A phenylalanine set between two glycines in a loop marked the binding site on sex-regulated protein janus-A from Obtectomera. Around it lay an acidic helix, a stretch of strand and a loop tyrosine. A 73-residue minibinder was mutated against this site, each step starting from the incumbent, the best design so far. All structures and all effects on binding were computed, not measured.

Target sequence: MIFNRNPLIHYNYQSFNSLFQLKKLHLAPSLQQKHPEKKTTKMSSSGVTLDAIPKVDIDKSGVFKYILINVTDKNKQEESPVTIVRGYAHCNYHSDILDEVEGKLQPLQCEVLGGGRISHDADFKRIKIYGYSQGFGKADHEVTANIIKDAYPNYTITISDEGY

Starting binder: QPSLLEALQAEYAEDLEVIRQQDPEAYRQLLAEARAEGERLRGMGPEEARRERARAFREILRRIRARAAELQQ

Helix 3 of the binder supplied most of the starting interface. Its Arg50 and Arg51 met the target strand around Glu111, while its Arg53, Ala54 and Phe57 lay along the target loop of Gln134, Gly135 and Phe136. Its Arg58 and Arg65 faced the acidic helix. From helix 1, Ala7 and Glu11 rested against target Gln134, and Tyr12 against target Tyr93. Every mutation below was made in the binder.

## Step 1: positions 50, 51 and 57

Mutating Arg50 to Phe, Arg51 to Lys and Phe57 to Val made predicted binding much weaker. The variant could not be placed reliably on the target. Phenylalanine could not have kept the salt bridge from Arg50 to target Glu111, and valine offered less surface to target Gly135, but the effects were not separated.

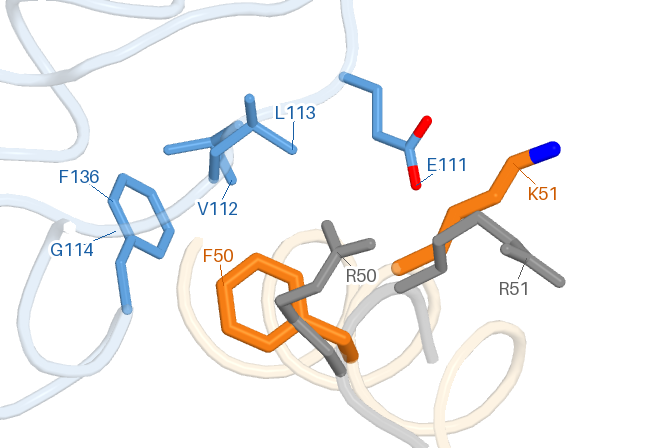
Arg50 to Phe and Arg51 to Lys near target Glu111, Val112 and Leu113, with old side chains gray, new ones orange and target residues blue. These views use one predicted model apiece and draw its polar contacts as dashes; a bond that most other predictions lack is treated as absent in the text.

## Step 2: positions 11, 50 and 58

With Glu11 to Phe, Arg50 to Ile and Arg58 to Lys, predicted binding was weaker. Arg58 had lain against target Leu98 and Phe136 while pairing with target Asp99 and Glu102. Lysine may have bridged two carboxylates less well, although the accompanying mutations and an uncertain pose left the cause open.

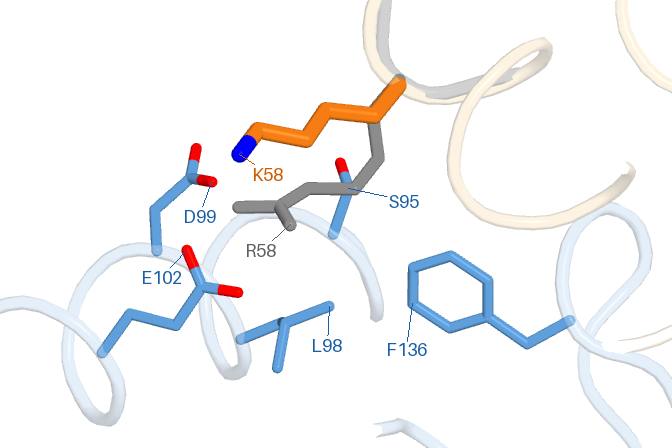
Arg58 to Lys, overlaid on the earlier pose, with target Leu98, Asp99, Glu102 and Phe136.

## Step 3: position 65

Arg65 to Met alone weakened predicted binding. The arginine had formed a salt bridge with target Asp96. No dependable pose emerged, but because methionine is also long and flexible, the missing charge was a plausible cause.

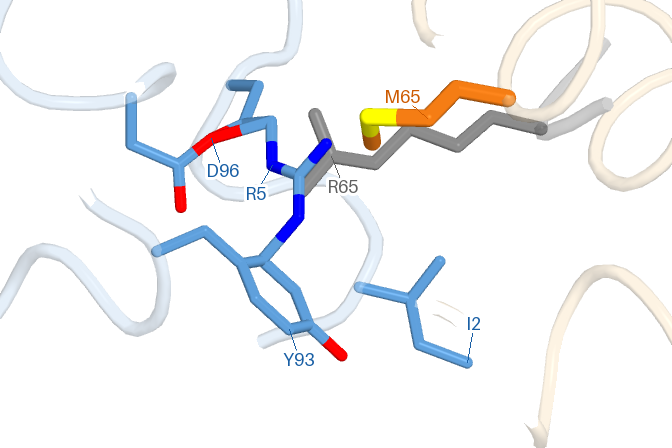
Arg65 to Met beside target Tyr93 and Asp96.

## Step 4: position 53

Changing Arg53 to Asn gave weaker predicted binding. Arg53 had hydrogen bonded to the backbone of target Gln134 and Gly135. Asparagine can also donate hydrogen bonds but was probably too short, an inference the poorly defined complex could not confirm.

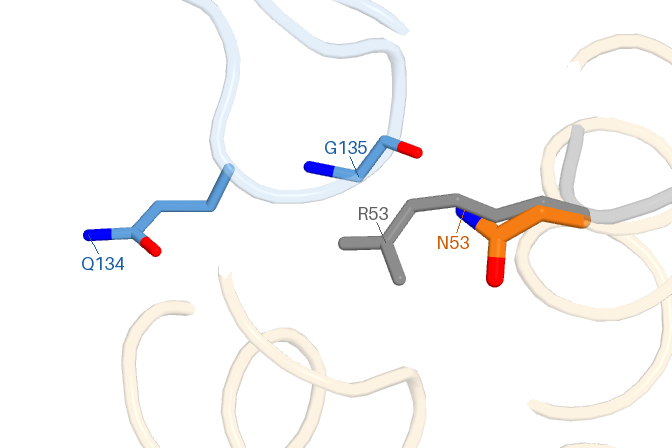
Arg53 to Asn, overlaid on the earlier pose, with target Gln134 and Gly135.

## Step 5: positions 2, 11 and 65

Pro2 to Arg, Glu11 to Asp and Arg65 to Lys together weakened predicted binding. Pro2, in the opening loop, had only grazed target Gln134. The other two mutations kept their charges but shortened the reach toward target Gln134 and Asp96, which may have mattered; the new contacts could not be established.

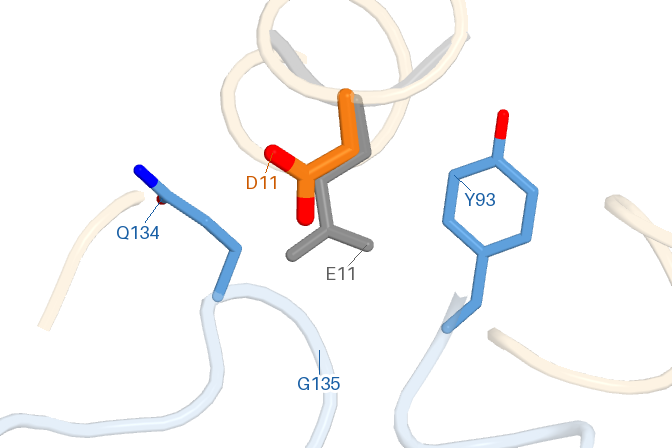
Glu11 to Asp, overlaid on the earlier pose, with target Tyr93, Gln134 and Gly135.

## Step 6: position 54

After Ala54 to Leu, predicted binding was weaker. The alanine methyl had sat against target Phe136. Leucine yielded no trustworthy pose, suggesting that there was little room for a larger side chain beside the ring.

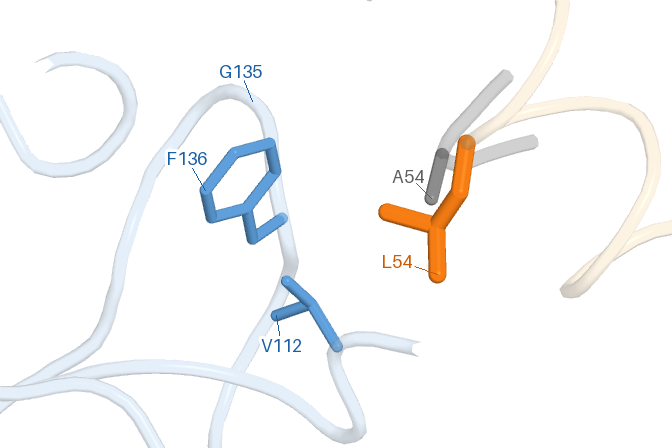
Ala54 to Leu beside target Val112, Gly135 and Phe136.

## Step 7: position 50

Arg50 to Ile, now by itself, made predicted binding much weaker. Arg50 had paired with target Glu111, hydrogen bonded to the backbone of target Val112 and leaned on target Leu113. The variant's placement was uncertain, but isoleucine could offer only packing, so this strand appeared to need a long, charged partner.

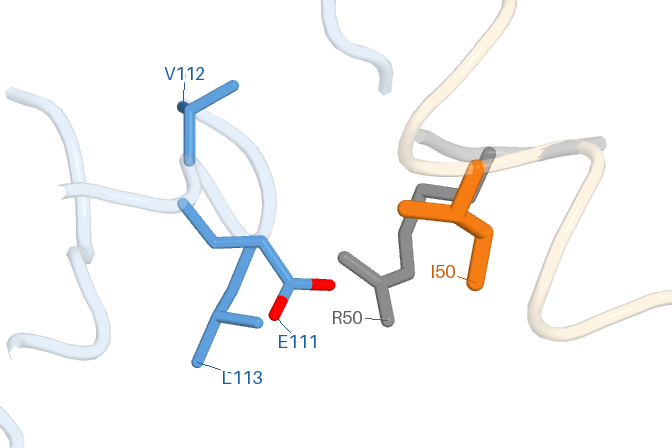
Arg50 to Ile, overlaid on the earlier pose, with target Glu111, Val112 and Leu113.

## Step 8: positions 7, 57 and 61

Combining Ala7 to Ser, Phe57 to Asn and Leu61 to Thr gave much weaker predicted binding. The original residues had touched target Gln134, Gly135 and, faintly, Ser95, respectively. Making all three polar may have removed useful packing, though no reliable complex was available to show it.

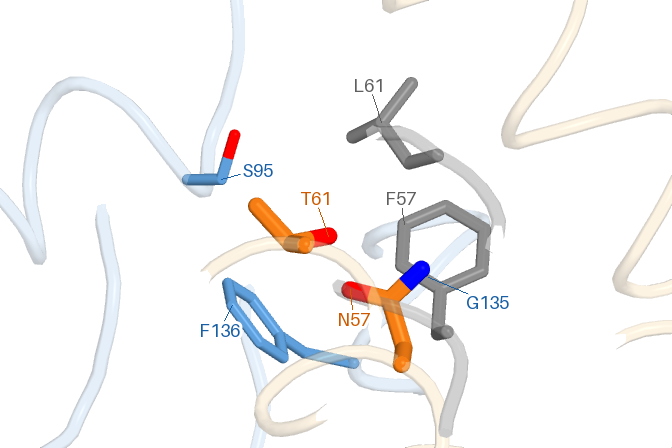
Phe57 to Asn and Leu61 to Thr near target Ser95, Gly135 and Phe136.

## Step 9: positions 11, 18 and 57

Glu11 to Asp, Val18 to Ile and Phe57 to His greatly weakened predicted binding. Val18, in helix 1, had made no lasting target contact, so the smaller side chains facing target Gln134 and Gly135 were likelier causes. The pose was unresolved, and the starting design remained the incumbent.

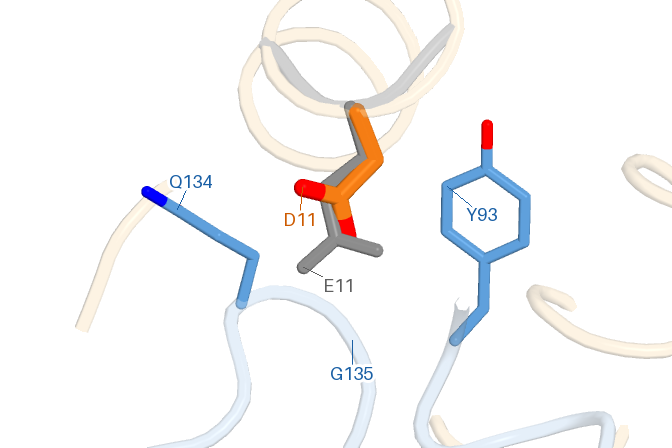
Glu11 to Asp, overlaid on the earlier pose, near target Tyr93, Gln134 and Gly135.

## Step 10: position 57

Mutating Phe57 to Tyr made predicted binding much stronger, and the variant became the incumbent. The ring still lay on target Gly135, whose lack of a side chain leaves the backbone accessible. The binder shifted, its Arg62 gaining a salt bridge with target Asp99 and its Arg50 losing the hydrogen bond to target Val112. No partner for the new hydroxyl was evident, so it may have acted by reseating the helix.

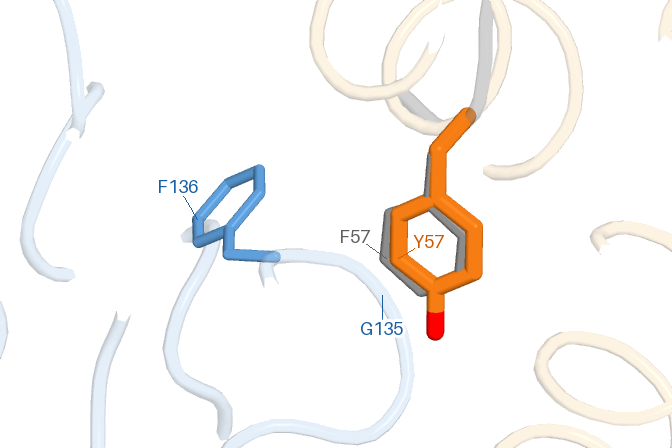
Phe57 to Tyr near target Gly135 and Phe136, with the old binder superposed on the new pose.

## Step 11: position 61

With Leu61 to Glu in helix 3, predicted binding was stronger, and the mutation was kept. Leucine had scarcely reached target Ser95, whereas glutamate hydrogen bonded to it as the pose adjusted. A carboxylate presumably suited this small polar residue better than a hydrocarbon did.

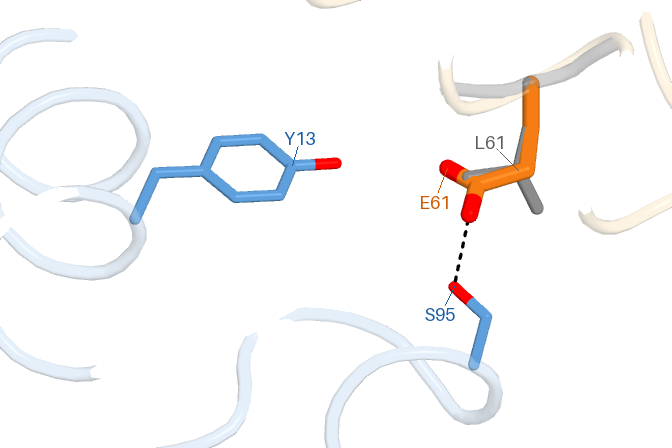
Leu61 to Glu near target Tyr13 and Ser95, with the old binder superposed on the new pose.

## Step 12: position 51

Arg51 to Phe left predicted binding much weaker. In the incumbent, Arg51 both rested against target Glu111 and formed a salt bridge with it. Phenylalanine found no stable contact, and the binder moved so that its Arg50 left target Leu113. A second positive charge by this strand thus seemed to help anchor the helix.

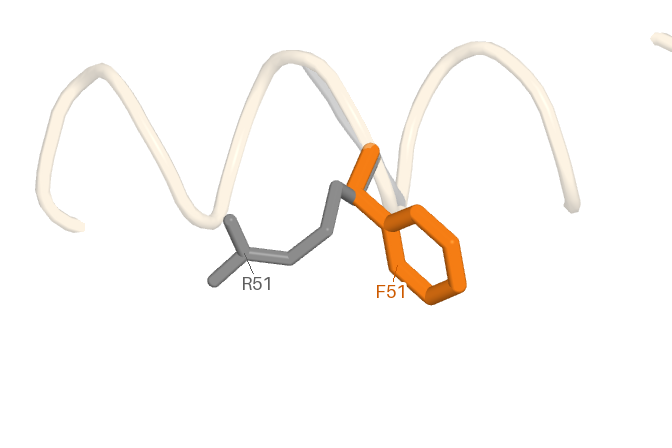
Arg51 to Phe, with the old binder superposed on the new pose and no target residue near enough to draw.

## Step 13: position 53

Changing Arg53 to Lys greatly weakened predicted binding. The backbone hydrogen bonds to target Gln134 and Gly135 gave way to a glancing contact. In the shifted pose, binder Arg50 regained its bond to target Val112, but binder Glu47 approached the like charge of target Glu111. Position 53 apparently needed the reach and multiple donors of arginine as well as any benefit from its charge.

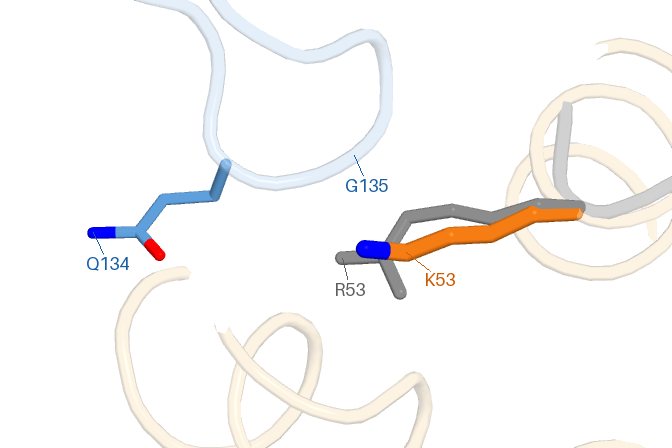
Arg53 to Lys near target Gln134 and Gly135, with the old binder superposed on the new pose.

## Step 14: position 57

Reverting Tyr57 to Phe produced weaker predicted binding. Phenylalanine contacted target Gln134 as well as Gly135, and a shift restored the bond from binder Arg50 to target Val112. These contacts did not explain the loss, but the preference for tyrosine agreed with step 10.

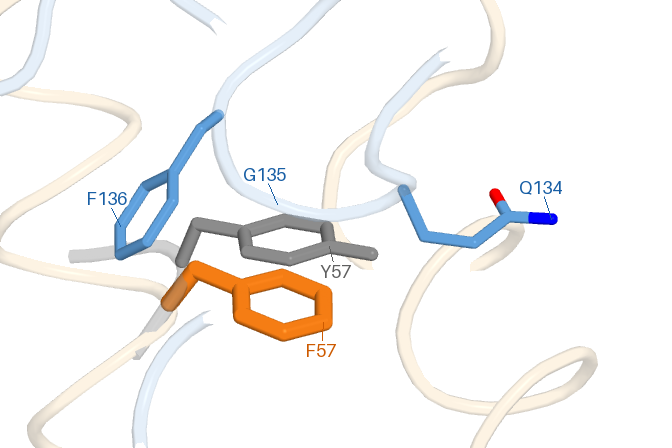
Tyr57 to Phe beside target Gln134, Gly135 and Phe136.

## Step 15: positions 11, 12 and 65

After Glu11 to Tyr, Tyr12 to Ser and Arg65 to Tyr, predicted binding was much weaker. By then binder Glu11 had a salt bridge with the target's Lys65 and a hydrogen bond to its Tyr164, and all three replaced residues touched target Tyr93. No credible pose remained, perhaps because this cluster and the pairing with target Asp96 were disturbed together.

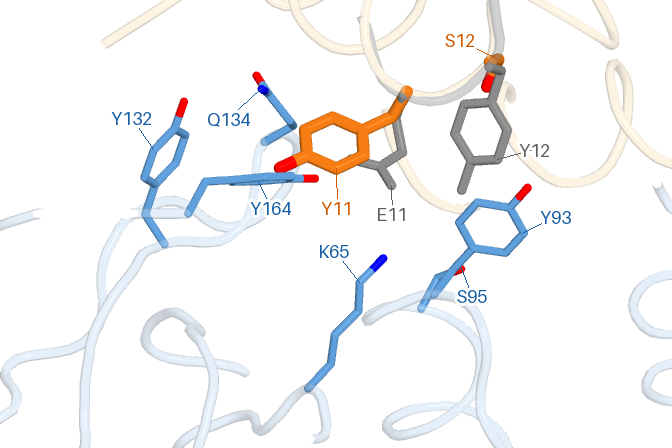
Glu11 to Tyr and Tyr12 to Ser, overlaid on the earlier pose, with target Lys65, Tyr93, Gln134 and Tyr164.

## Step 16: positions 8, 15 and 26

Leu8 to Phe and Asp15 to Glu in helix 1, with Ala26 to Leu in helix 2, strengthened predicted binding, and all three entered the incumbent. None of the old residues had steadily contacted the target, and of the new ones only Glu15 brushed target Tyr93. The pose shifted, possibly through repacking within the binder, but the contacts did not account for the gain.

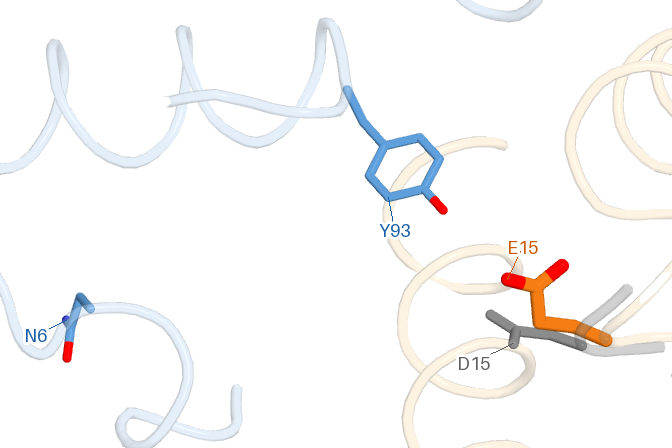
Asp15 to Glu near target Asn6 and Tyr93.

## Step 17: positions 57, 58 and 61

Tyr57 to Ser, Arg58 to Asn and Glu61 to His gave much weaker predicted binding. The binder adopted another pose, in which its Ser57 and Asn58 hydrogen bonded to the target backbone at Gly135 and Val112, and its His61 to target Asp99. These bonds seemingly failed to compensate for the lost ring and the salt bridges to target Asp99 and Glu102.

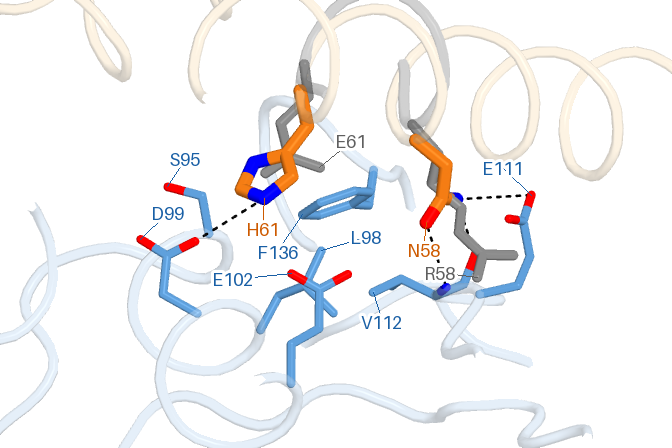
Arg58 to Asn and Glu61 to His near target Ser95, Asp99, Glu102 and Val112, with the old binder superposed on the new pose.

## Step 18: positions 50, 51 and 65

With Arg50 to Ala, Arg51 to Gly and Arg65 to Gln, predicted binding was much weaker. The binder docked differently: Ala50 still met target Leu113, but Gly51 only skimmed the strand and Gln65 held no contact. Losing salt bridges at both ends of the helix 3 interface, to target Glu111 and Asp96, probably let it move.

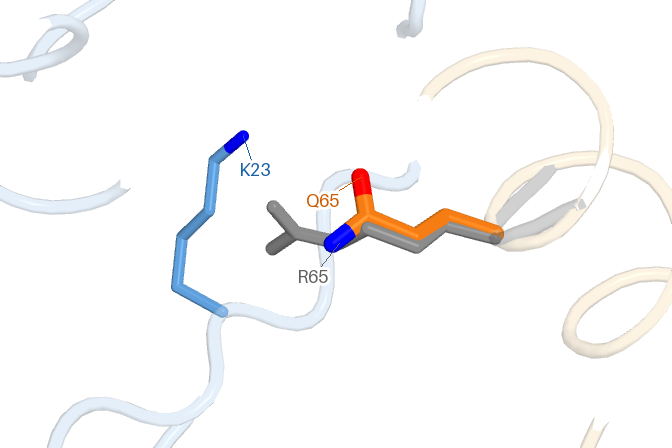
Arg65 to Gln near target Lys23, with the old binder superposed on the new pose.

## Step 19: positions 61, 62 and 65

Combining Glu61 to Gly, Arg62 to Lys and Arg65 to Lys greatly weakened predicted binding. Binder Lys62 paired with target Asp99, which Arg62 no longer held, and binder Lys65 kept the contacts with target Tyr93 and Asp96 while bonding to target Ser95. As the pose shifted, binder Glu15 gained a hydrogen bond to target Tyr93 and binder Glu11 lost one to target Tyr164. Binder Gly61 gave up the bond to target Ser95 and may have loosened the helix, though its role was not isolated.

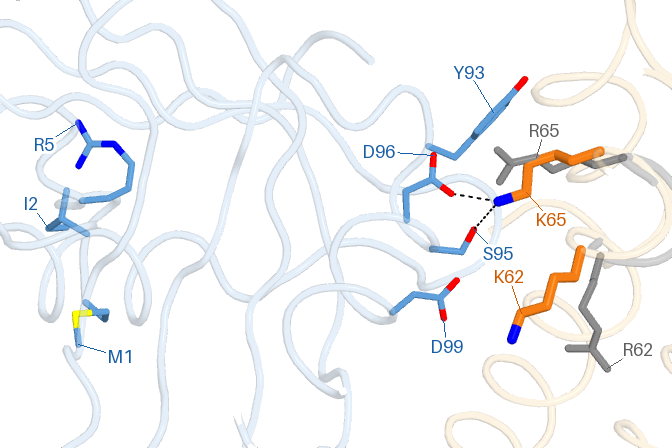
Arg65 to Lys and Arg62 to Lys near target Tyr93, Ser95, Asp96 and Asp99.

## The resulting design

The best design was the incumbent from step 16, carrying Leu8 to Phe, Asp15 to Glu, Ala26 to Leu, Phe57 to Tyr and Leu61 to Glu. Its interface was modelled with confidence, and its predicted binding was much stronger than that of the starting binder.

Final binder: QPSLLEAFQAEYAEELEVIRQQDPELYRQLLAEARAEGERLRGMGPEEARRERARAYREIERRIRARAAELQQ

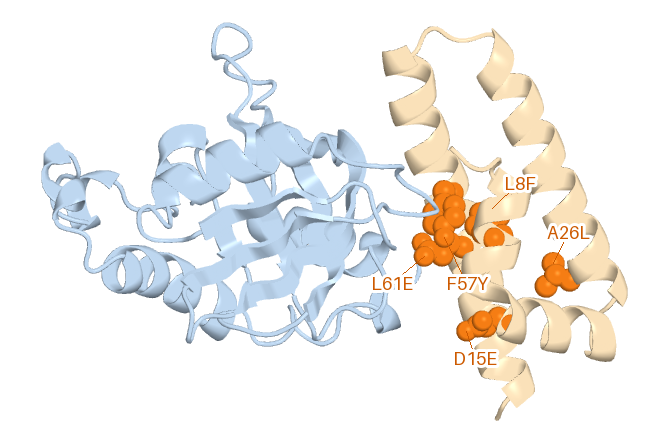
The final complex, with the target pale blue, the binder pale orange and the side chains that differ from the start as orange spheres.

The predictions favored a helix 3 that presented arginines to the target's acidic residues: binder positions 50 and 51 to Glu111, position 58 to Asp99 and Glu102, and position 65 to Asp96. Single mutations supported this at 50, 51 and 65, whereas 58 was changed only in combination. Along the target's Phe136 loop, they favored a binder with arginine at 53 to hydrogen bond to the backbone, a small alanine at 54 against the ring, and tyrosine at 57 over the glycine. Glutamate at 61 suited target Ser95. Binder Glu11 and Tyr12 appeared to support the interface around target Tyr93, although neither was tested alone, and the mutations at 8, 15 and 26 were favored only as a group.

The changes to avoid, according to the predictions, were neutral replacements for the interface arginines, lysine or asparagine at 53, and added bulk at 54. Every combination that placed a smaller, non-benzenoid side chain at 57 was also disfavored.